# Fitting a helical minibinder to an acetaldehyde dehydrogenase

How do you hold on to a surface made largely of loops, where greasy side chains lie among charges and exposed backbone? Covering the greasy parts releases water, but every polar group covered along with them needs a new partner. That is the problem posed by our site on acetaldehyde dehydrogenase from Aliiroseovarius.

Here is the target: MVEKVEKVVVTEAALTLLEEIRAEHGDVVFKISAGCCDGTGPMCFREADVMIGVNDIKLGDVDKAGIWAAPSIADLWKNSQMILDAGPGSGAGFSLDNGRTTHFLTRSRILHLDE

And here is our starting binder, 82 residues long: GPFSPEAFIQAMLNGASPKELMAMAEDYLKTLEPDDNSQFYDLMNMMMAMRRANGGRLSPKDKKILATKFRALFAKVKRKQQ

Structure prediction before any mutation:
């Protein structure tokens, strides 16, 4: 039996930021776009307000927050691990990490599968 | 009826509700490739977040940003469907 690899993982920096945002805004959802909006970072929305499209794919959960992606992004992650991280700087103007000293990042890790 | 990108954008800029905007786009959304459909929802979520940050209304700056992004999406879709 091949050991299962978690599709989505989260760093301590991202968990810290997520906790701060939840304290201010309540439950959240992440959406990774195929590049339509200020590019590259995951977008963080209030769960109560977000619209998830019928074609959007759930990648997993980080600390009970869902992470969704556009179909082509989800396809990209088929053989890779997604890492939700955080780094210095403000998030995009529509994301809940806007105006903060840190913002969410996605990183990918190509998995070396021995099967 | 056939979807009018400019009618949609003007309704959005004039404060139409998310429900009204989704109703206008309902049949159009069914014609989109999966990623373009996903991008439409991303722009809707952006609009709602911008309205929330500004007392329920889009600021003049946000109106320009959203109109530009929706026009870019609709133009891309039109090119694909030709």
């Amino acid at each position: 039996m091949v050991e299962k690899v978690e599709k989505v993982v989260v760093t301590e920096a991202a968990l810290t930021l997520l906790e701060e945002i939840r304290a201010e805004h309540g439950d959240v959802v992440f959406k990774i776009s195929a590049g339509c909006c200020d590019g590259t970072g995951p977008m963080c929305f209030r769960e109560a307000d977000v619209m998830i499209g019928v074609n959007d794919i759930k990648l997993g959960d980080v600390d009970k927050a869902g992470i969704w992606a556009a179909p082509s992004i989800a396809d990209l992650w088929k053989n890779s691990q997604m890492i939700l991280d955080a780094g210095p700087g403000s998030g995009a103007g529509f994301s809940l990490d806007n105006g903060r000293t840190t913002h969410f990042l996605t990183r990918s890790r190509i998995l070396h599968l021995d099967e | 009826g056939p979807f009018s990108p400019e009618a949609f954008i003007q309704a959005m800029l004039n404060g139409a509700s998310p429900k009204e905007l989704m109703a206008m786009a309902e049949d159009y959304l069914k014609t989109l490739e999966p990623d373009d459909n996903s991008q439409f929802y991303d722009l809707m979520n952006m609009m709602m977040a911008m309205r929330r940050a500004n007392g329920g209304r889009l600021s003049p700056k946000d109106k320009k940003i959203l109109a530009t992004k929706f026009r870019a999406l609709f133009a891309k879709v039109k090119r694909k469907q030709q």

Plausible as they may look, all the structures and binding effects here are predictions, and none is measured. In each round, a script makes replacements in the baseline, the best design so far, and we compare the result with that baseline.

## Helix 3 and the loop beyond it

We begin with Q39E, after which binding of the target is predicted to improve. The binder's glutamine, in helix 3, rests against target C36, and so does the similarly sized glutamate. What is new lies elsewhere: binder K69, in helix 4, now hydrogen-bonds to the backbone of that cysteine. Perhaps the added negative charge helps position the lysine. Q39E enters the baseline.

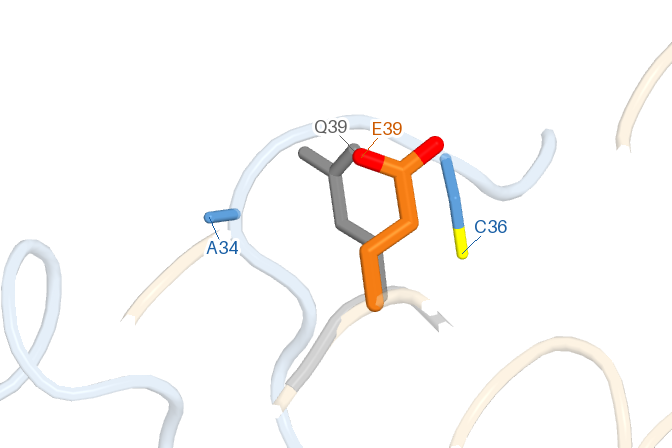
Q39E beside target A34 and C36, with the old side chain in gray, the new one in orange and target residues in blue. Dashes in these pictures mark polar contacts in a single prediction; the text goes by what most predictions agree on, which may be fewer bonds.

Round two is R57S, which is computed to be neutral as far as binding goes. This binder position lies in a loop, and neither arginine nor serine keeps in contact with the target, so there seems little to gain or lose. The baseline stays.

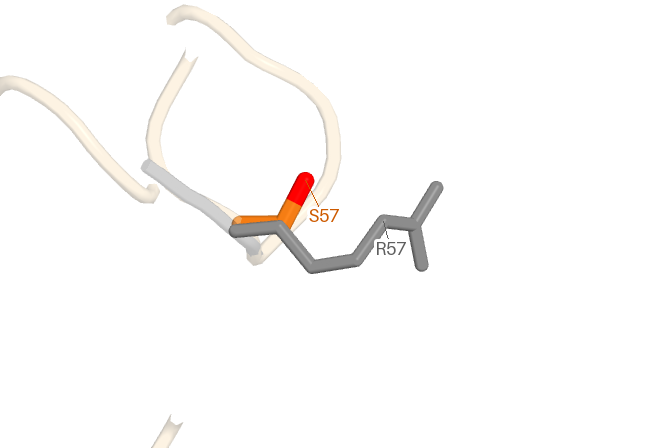
R57S, with no target residue near enough to be drawn.

Round three, N45L, is a large predicted loss for binding. The binder's asparagine sits in helix 3 against target F45, V50 and M51, and with leucine there is no reliable bound arrangement at all. Those neighbors are greasy, so why not leucine? Asparagine also hydrogen-bonds to the backbone of target M51, which a hydrocarbon side chain cannot do. That bond probably helps fix the helix in place. We keep N45.

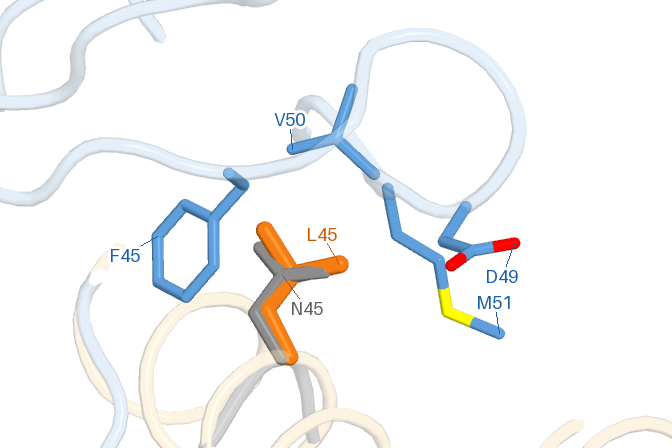
N45L laid onto the earlier design's pose, among target F45, D49, V50 and M51.

Round four combines N37H, R57S and A72R, and modelled binding improves. On helix 3, the binder's asparagine simply lay against target N55; histidine hydrogen-bonds to it and reaches target G53 too. Binder positions 57 and 72, the latter in helix 4, make no lasting contact before or after. It is tempting to credit histidine, but this round cannot separate the effects. All three replacements go forward.

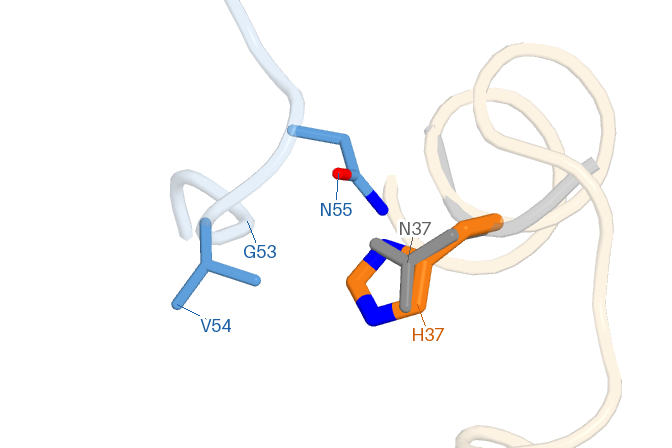
N37H next to target G53, V54 and N55.

In round five, A53R is expected to be detrimental to binding. The alanine, late in binder helix 3, has no regular partner, whereas arginine lies on target F94 and hydrogen-bonds to the backbone of target G93. Meanwhile, binder D42 loses target M43, and binder A49 loses target F45. Accommodating the long side chain may cost more along the helix than it earns locally. Alanine stays.

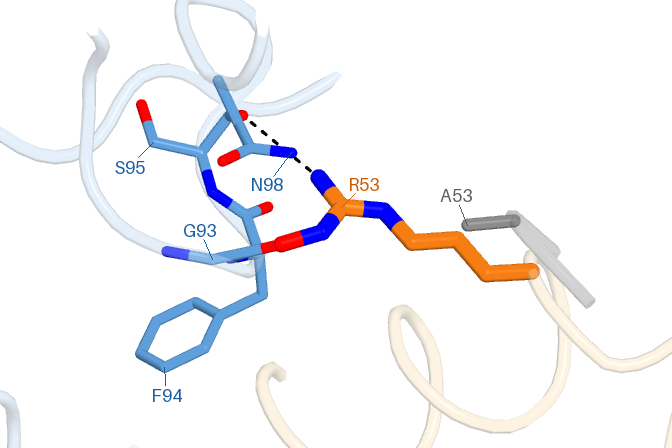
A53R near target G93, F94, S95 and N98.

## The face of helix 3

Round six, D42N, is a large computed loss for binding. The binder's aspartate forms a salt bridge with target K31 and touches target C36 and M43. Asparagine, nearly the same shape but uncharged, keeps only a hydrogen bond to the lysine. Binder S38 also loses its bond to target K31, and binder K69 its bond to the target C36 backbone. I infer that the charge organizes this polar cluster. We keep D42.

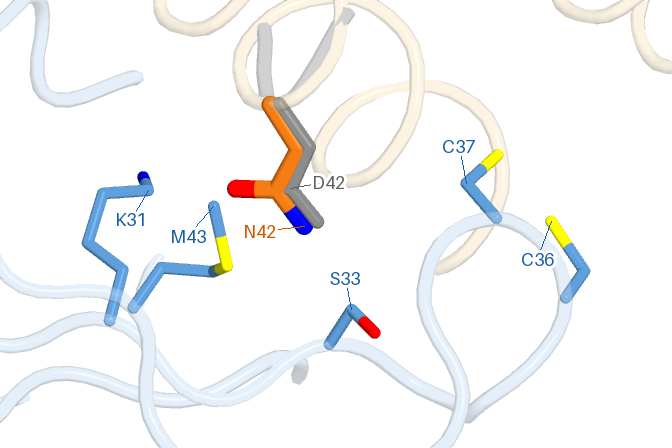
D42N with target K31, S33, C36, C37 and M43.

Round seven brings Y41F, and predicted binding deteriorates sharply. Both binder rings lie on target M51, I52 and G53, and the missing hydroxyl had no evident hydrogen bond to the target. Farther off, binder D42, A49 and R52 lose their packing against target M43, F45 and R46, respectively. The helix may sit differently in this design, but the ring's own contacts do not explain the drop. Tyrosine stays.

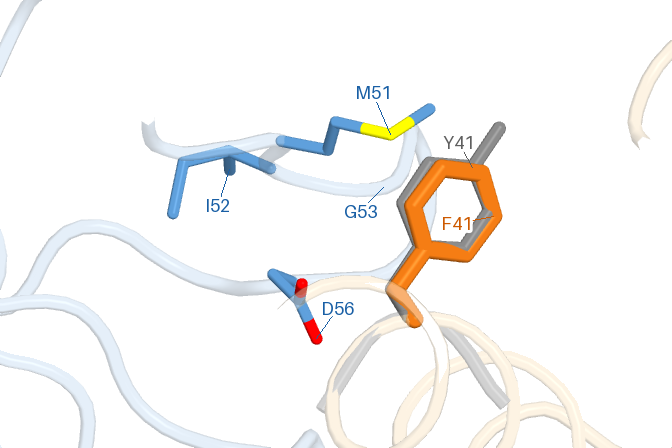
Y41F against target M51, I52, G53 and D56.

In round eight, P34V, H37R and R52S together are strongly detrimental to modelled binding. At the start of binder helix 3, valine touches target N55 and P71, as proline did. Arginine at binder position 37 keeps the hydrogen bond to target N55 but loses histidine's packing, and binder Y41 slips off target I52.

At the other end, serine gives up binder R52's salt bridge with target D49 and hardly reaches target R46. That removes a close pairing of positive charges, but an attraction goes with it. We cannot apportion the blame, and we keep none of the three.

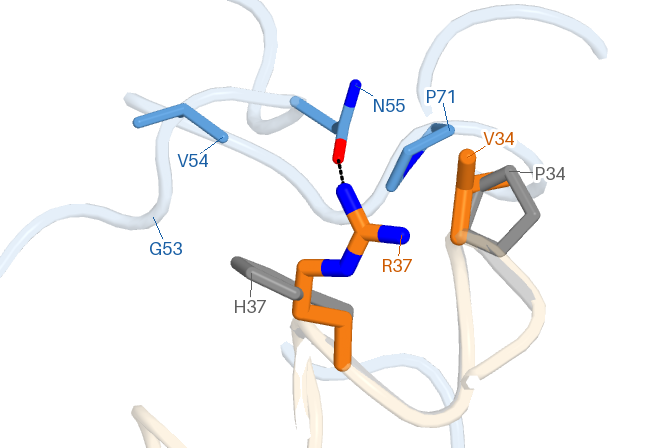
H37R and P34V near target G53, V54, N55 and P71.

Round nine, with H37K, A49L and K69V, is a predicted loss for binding. The binder's new lysine still bonds to target N55 but leaves target G53. Leucine at binder position 49 touches target F45 and F94, as alanine did, while valine at 69 cannot make lysine's hydrogen bonds to the backbone of target C36 and C37. Binder D42, N45 and M46 also lose packing, on target M43, F45 and F94 respectively. Crowding by leucine or the missing bonds could each contribute. The baseline stands.

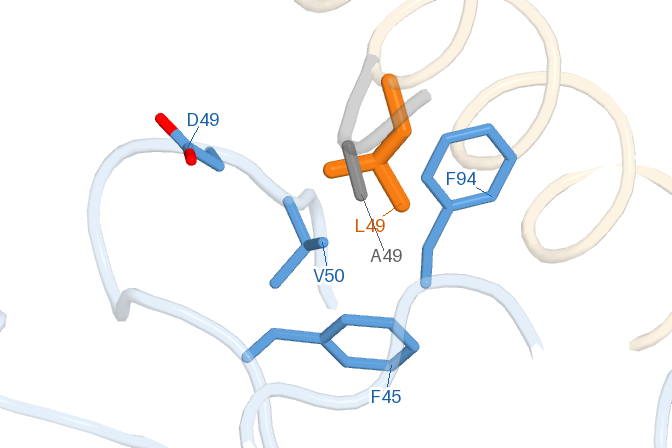
A49L among target F45, D49, V50 and F94.

## Around the target's F94

After M50I in round ten, computed binding remains comparable. Methionine and isoleucine both reach from binder helix 3 to target F94, and binder L43 picks up target C36. One greasy side chain seems to serve about as well as the other, so the baseline is unchanged.

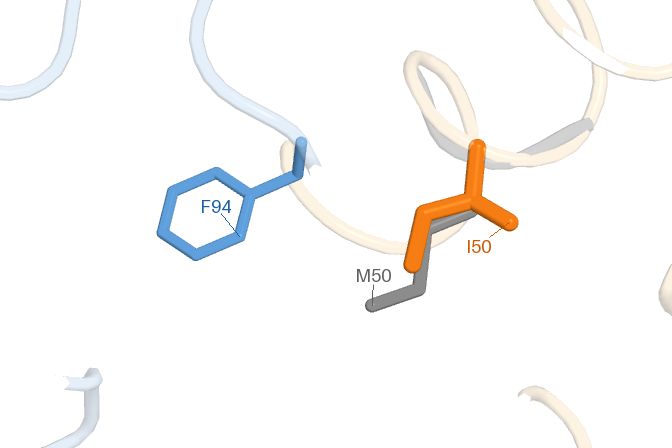
M50I beside target F94.

Round eleven tries M50G, which is predicted to be beneficial for binding. Glycine only grazes target F94, where methionine pressed against it. But now D62, I65 and L66, on binder helix 4, all meet that ring. The likely explanation is that a bulky residue at 50, whether methionine or isoleucine, takes up room the phenylalanine could use.

There are costs: binder D42 loses target M43, binder M48 loses target M51, and glycine generally makes helices less stable. Even so, M50G joins the baseline.

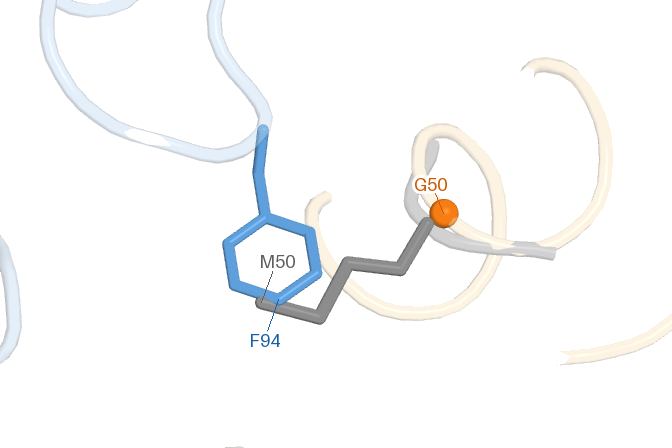
M50G beside target F94.

## Helices 3 and 4 together

Round twelve combines Y41F, D62E and K69L, and comes out binding-neutral in the model. The binder's ring at 41 keeps target M51, I52 and G53, and glutamate at 62 touches target F94 as aspartate did. Binder K69 by now only brushes target C37 and D38; leucine settles against that cysteine, as does binder M46.

Remember that Y41F alone carried a heavy predicted penalty. Either its companions compensate or the changed baseline tolerates it, so we cannot call the hydroxyl indispensable. None of these replacements is kept.

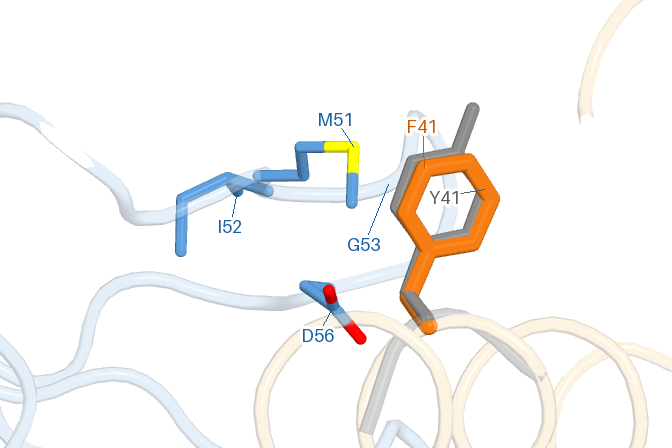
Y41F with target M51, I52, G53 and D56.

With H37N, E39M and G50M in round thirteen, predicted binding deteriorates. Asparagine at binder position 37 touches target N55 but lacks histidine's hydrogen bond and its contact with target G53. Methionine at 39 reaches target C36, which the glutamate no longer holds in this baseline. Binder M46 gains target C37, and binder M48 regains target M51.

Yet with methionine back at binder position 50, lying on target F94, helix 4's D62, I65 and L66 all lose the ring. That fits our argument about room, although the other replacements may share the cost. We keep the baseline.

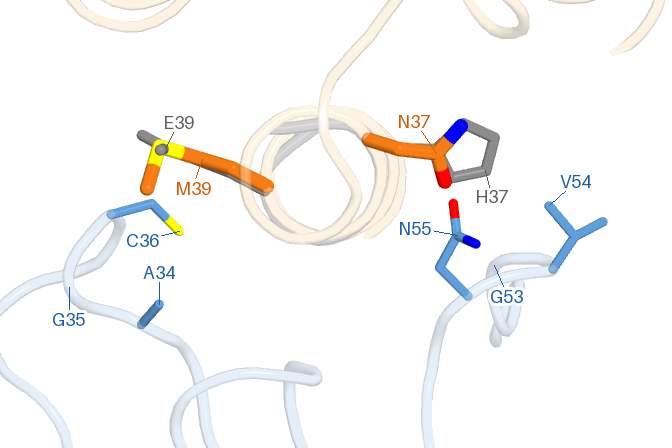
H37N and E39M near target A34, G35, C36, G53, V54 and N55.

Round fourteen is L66I, expected to be neutral for binding. Both isomers reach target F94 from binder helix 4, which suggests that this contact tolerates a shift in branching. Leucine stays.

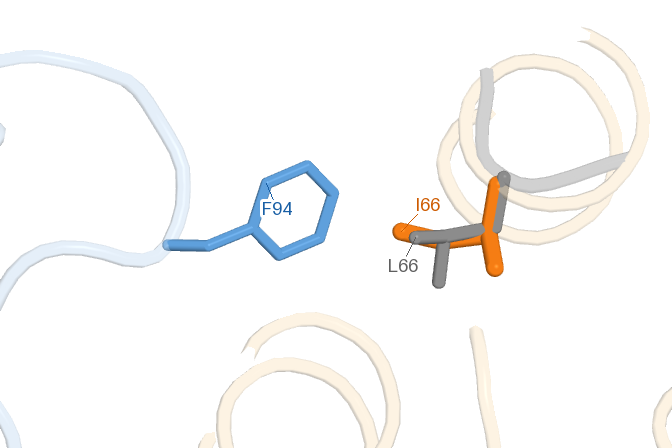
L66I next to target F94.

## The start of helix 3

In round fifteen, D35G, E39L and I65M amount to a computed loss for binding. The binder's aspartate hydrogen-bonds to both the side chain and the backbone of target S72; glycine loses those bonds and merely skims target P71. Leucine at binder position 39 adds a contact with target C36, methionine at 65 keeps isoleucine's contact with target F94, and binder M48 regains target M51. The lost polar anchor is a plausible cause, though it is not tested alone. Nothing carries forward.

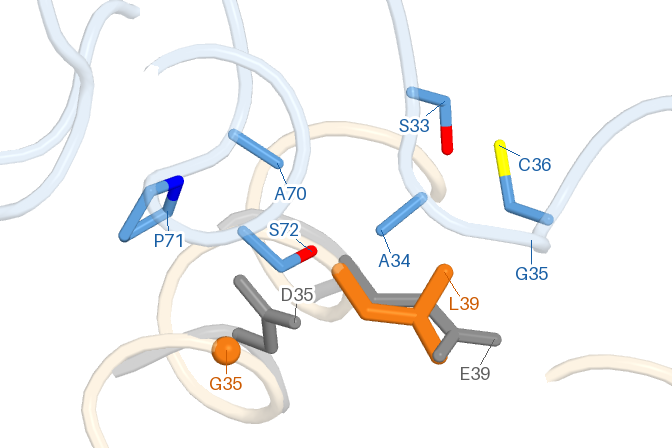
D35G and E39L near target S33, A34, G35, C36, A70, P71 and S72.

After P34T in round sixteen, modelled binding remains comparable. Threonine touches target N55 and P71 just as the binder's proline does, although binder A49 loses target F45. The proline ring appears not to be required here, but the baseline retains it.

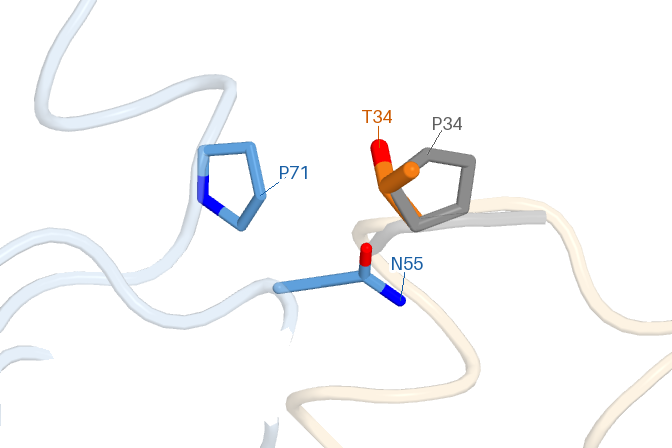
P34T beside target N55 and P71.

Round seventeen tests H37N alone, and it is predicted to be neutral for binding. The binder's asparagine lies against target N55, without histidine's hydrogen bond or its reach to target G53. Those interactions seem to add little in this baseline, a good reason for caution about crediting histidine in round four. H37 stays.

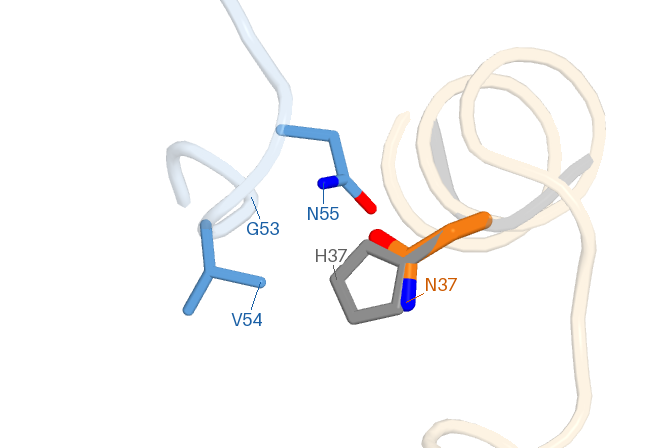
H37N near target G53, V54 and N55.

## What this target wants

The best design overall is the baseline from round eleven, carrying N37H, Q39E, M50G, R57S and A72R. It is predicted to bind far better than the starting design, with a confidently modelled interface.

Here is its sequence: GPFSPEAFIQAMLNGASPKELMAMAEDYLKTLEPDDHSEFYDLMNMMMAGRRANGGSLSPKDKKILATKFRRLFAKVKRKQQ

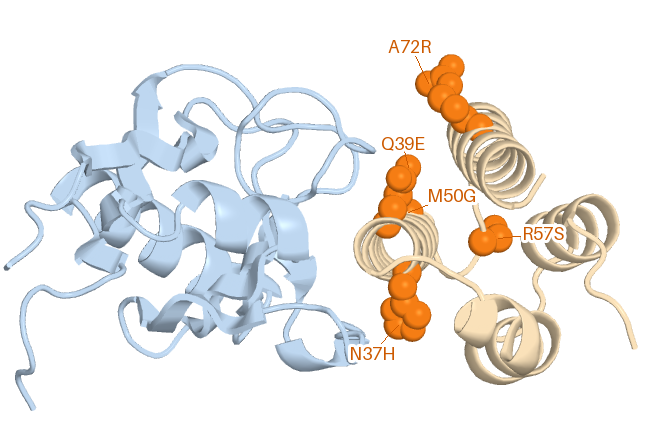
The whole final complex, with the target in pale blue, the binder in pale orange and the side chains that differ from the start as orange spheres.

The predictions favor precise polar partners along binder helix 3. The clearest are a negative charge at 42 for target K31, and asparagine at 45 for the backbone of target M51. Binder S38 bonds to target K31 and D56. With less direct evidence, the predictions also support binder D35 for target S72 and binder R52 for target D49. Glutamate is preferred to glutamine at binder position 39, though it ends without a lasting target contact.

For the greasy patches, they favor an aromatic ring at binder position 41, with tyrosine the safer choice, covering target M51 alongside binder M44. They also favor room for target F94: glycine at binder position 50, with M46, A49, D62, I65 and L66 around the ring. Binder positions 34, 37, 57 and 66 tolerate some variation.

What they discourage is neutralizing binder D42, trading binder N45's hydrogen bond for leucine's grease, and putting bulk at binder position 50 or arginine at 53. On this surface, a new contact is worth judging by what it does to all the others.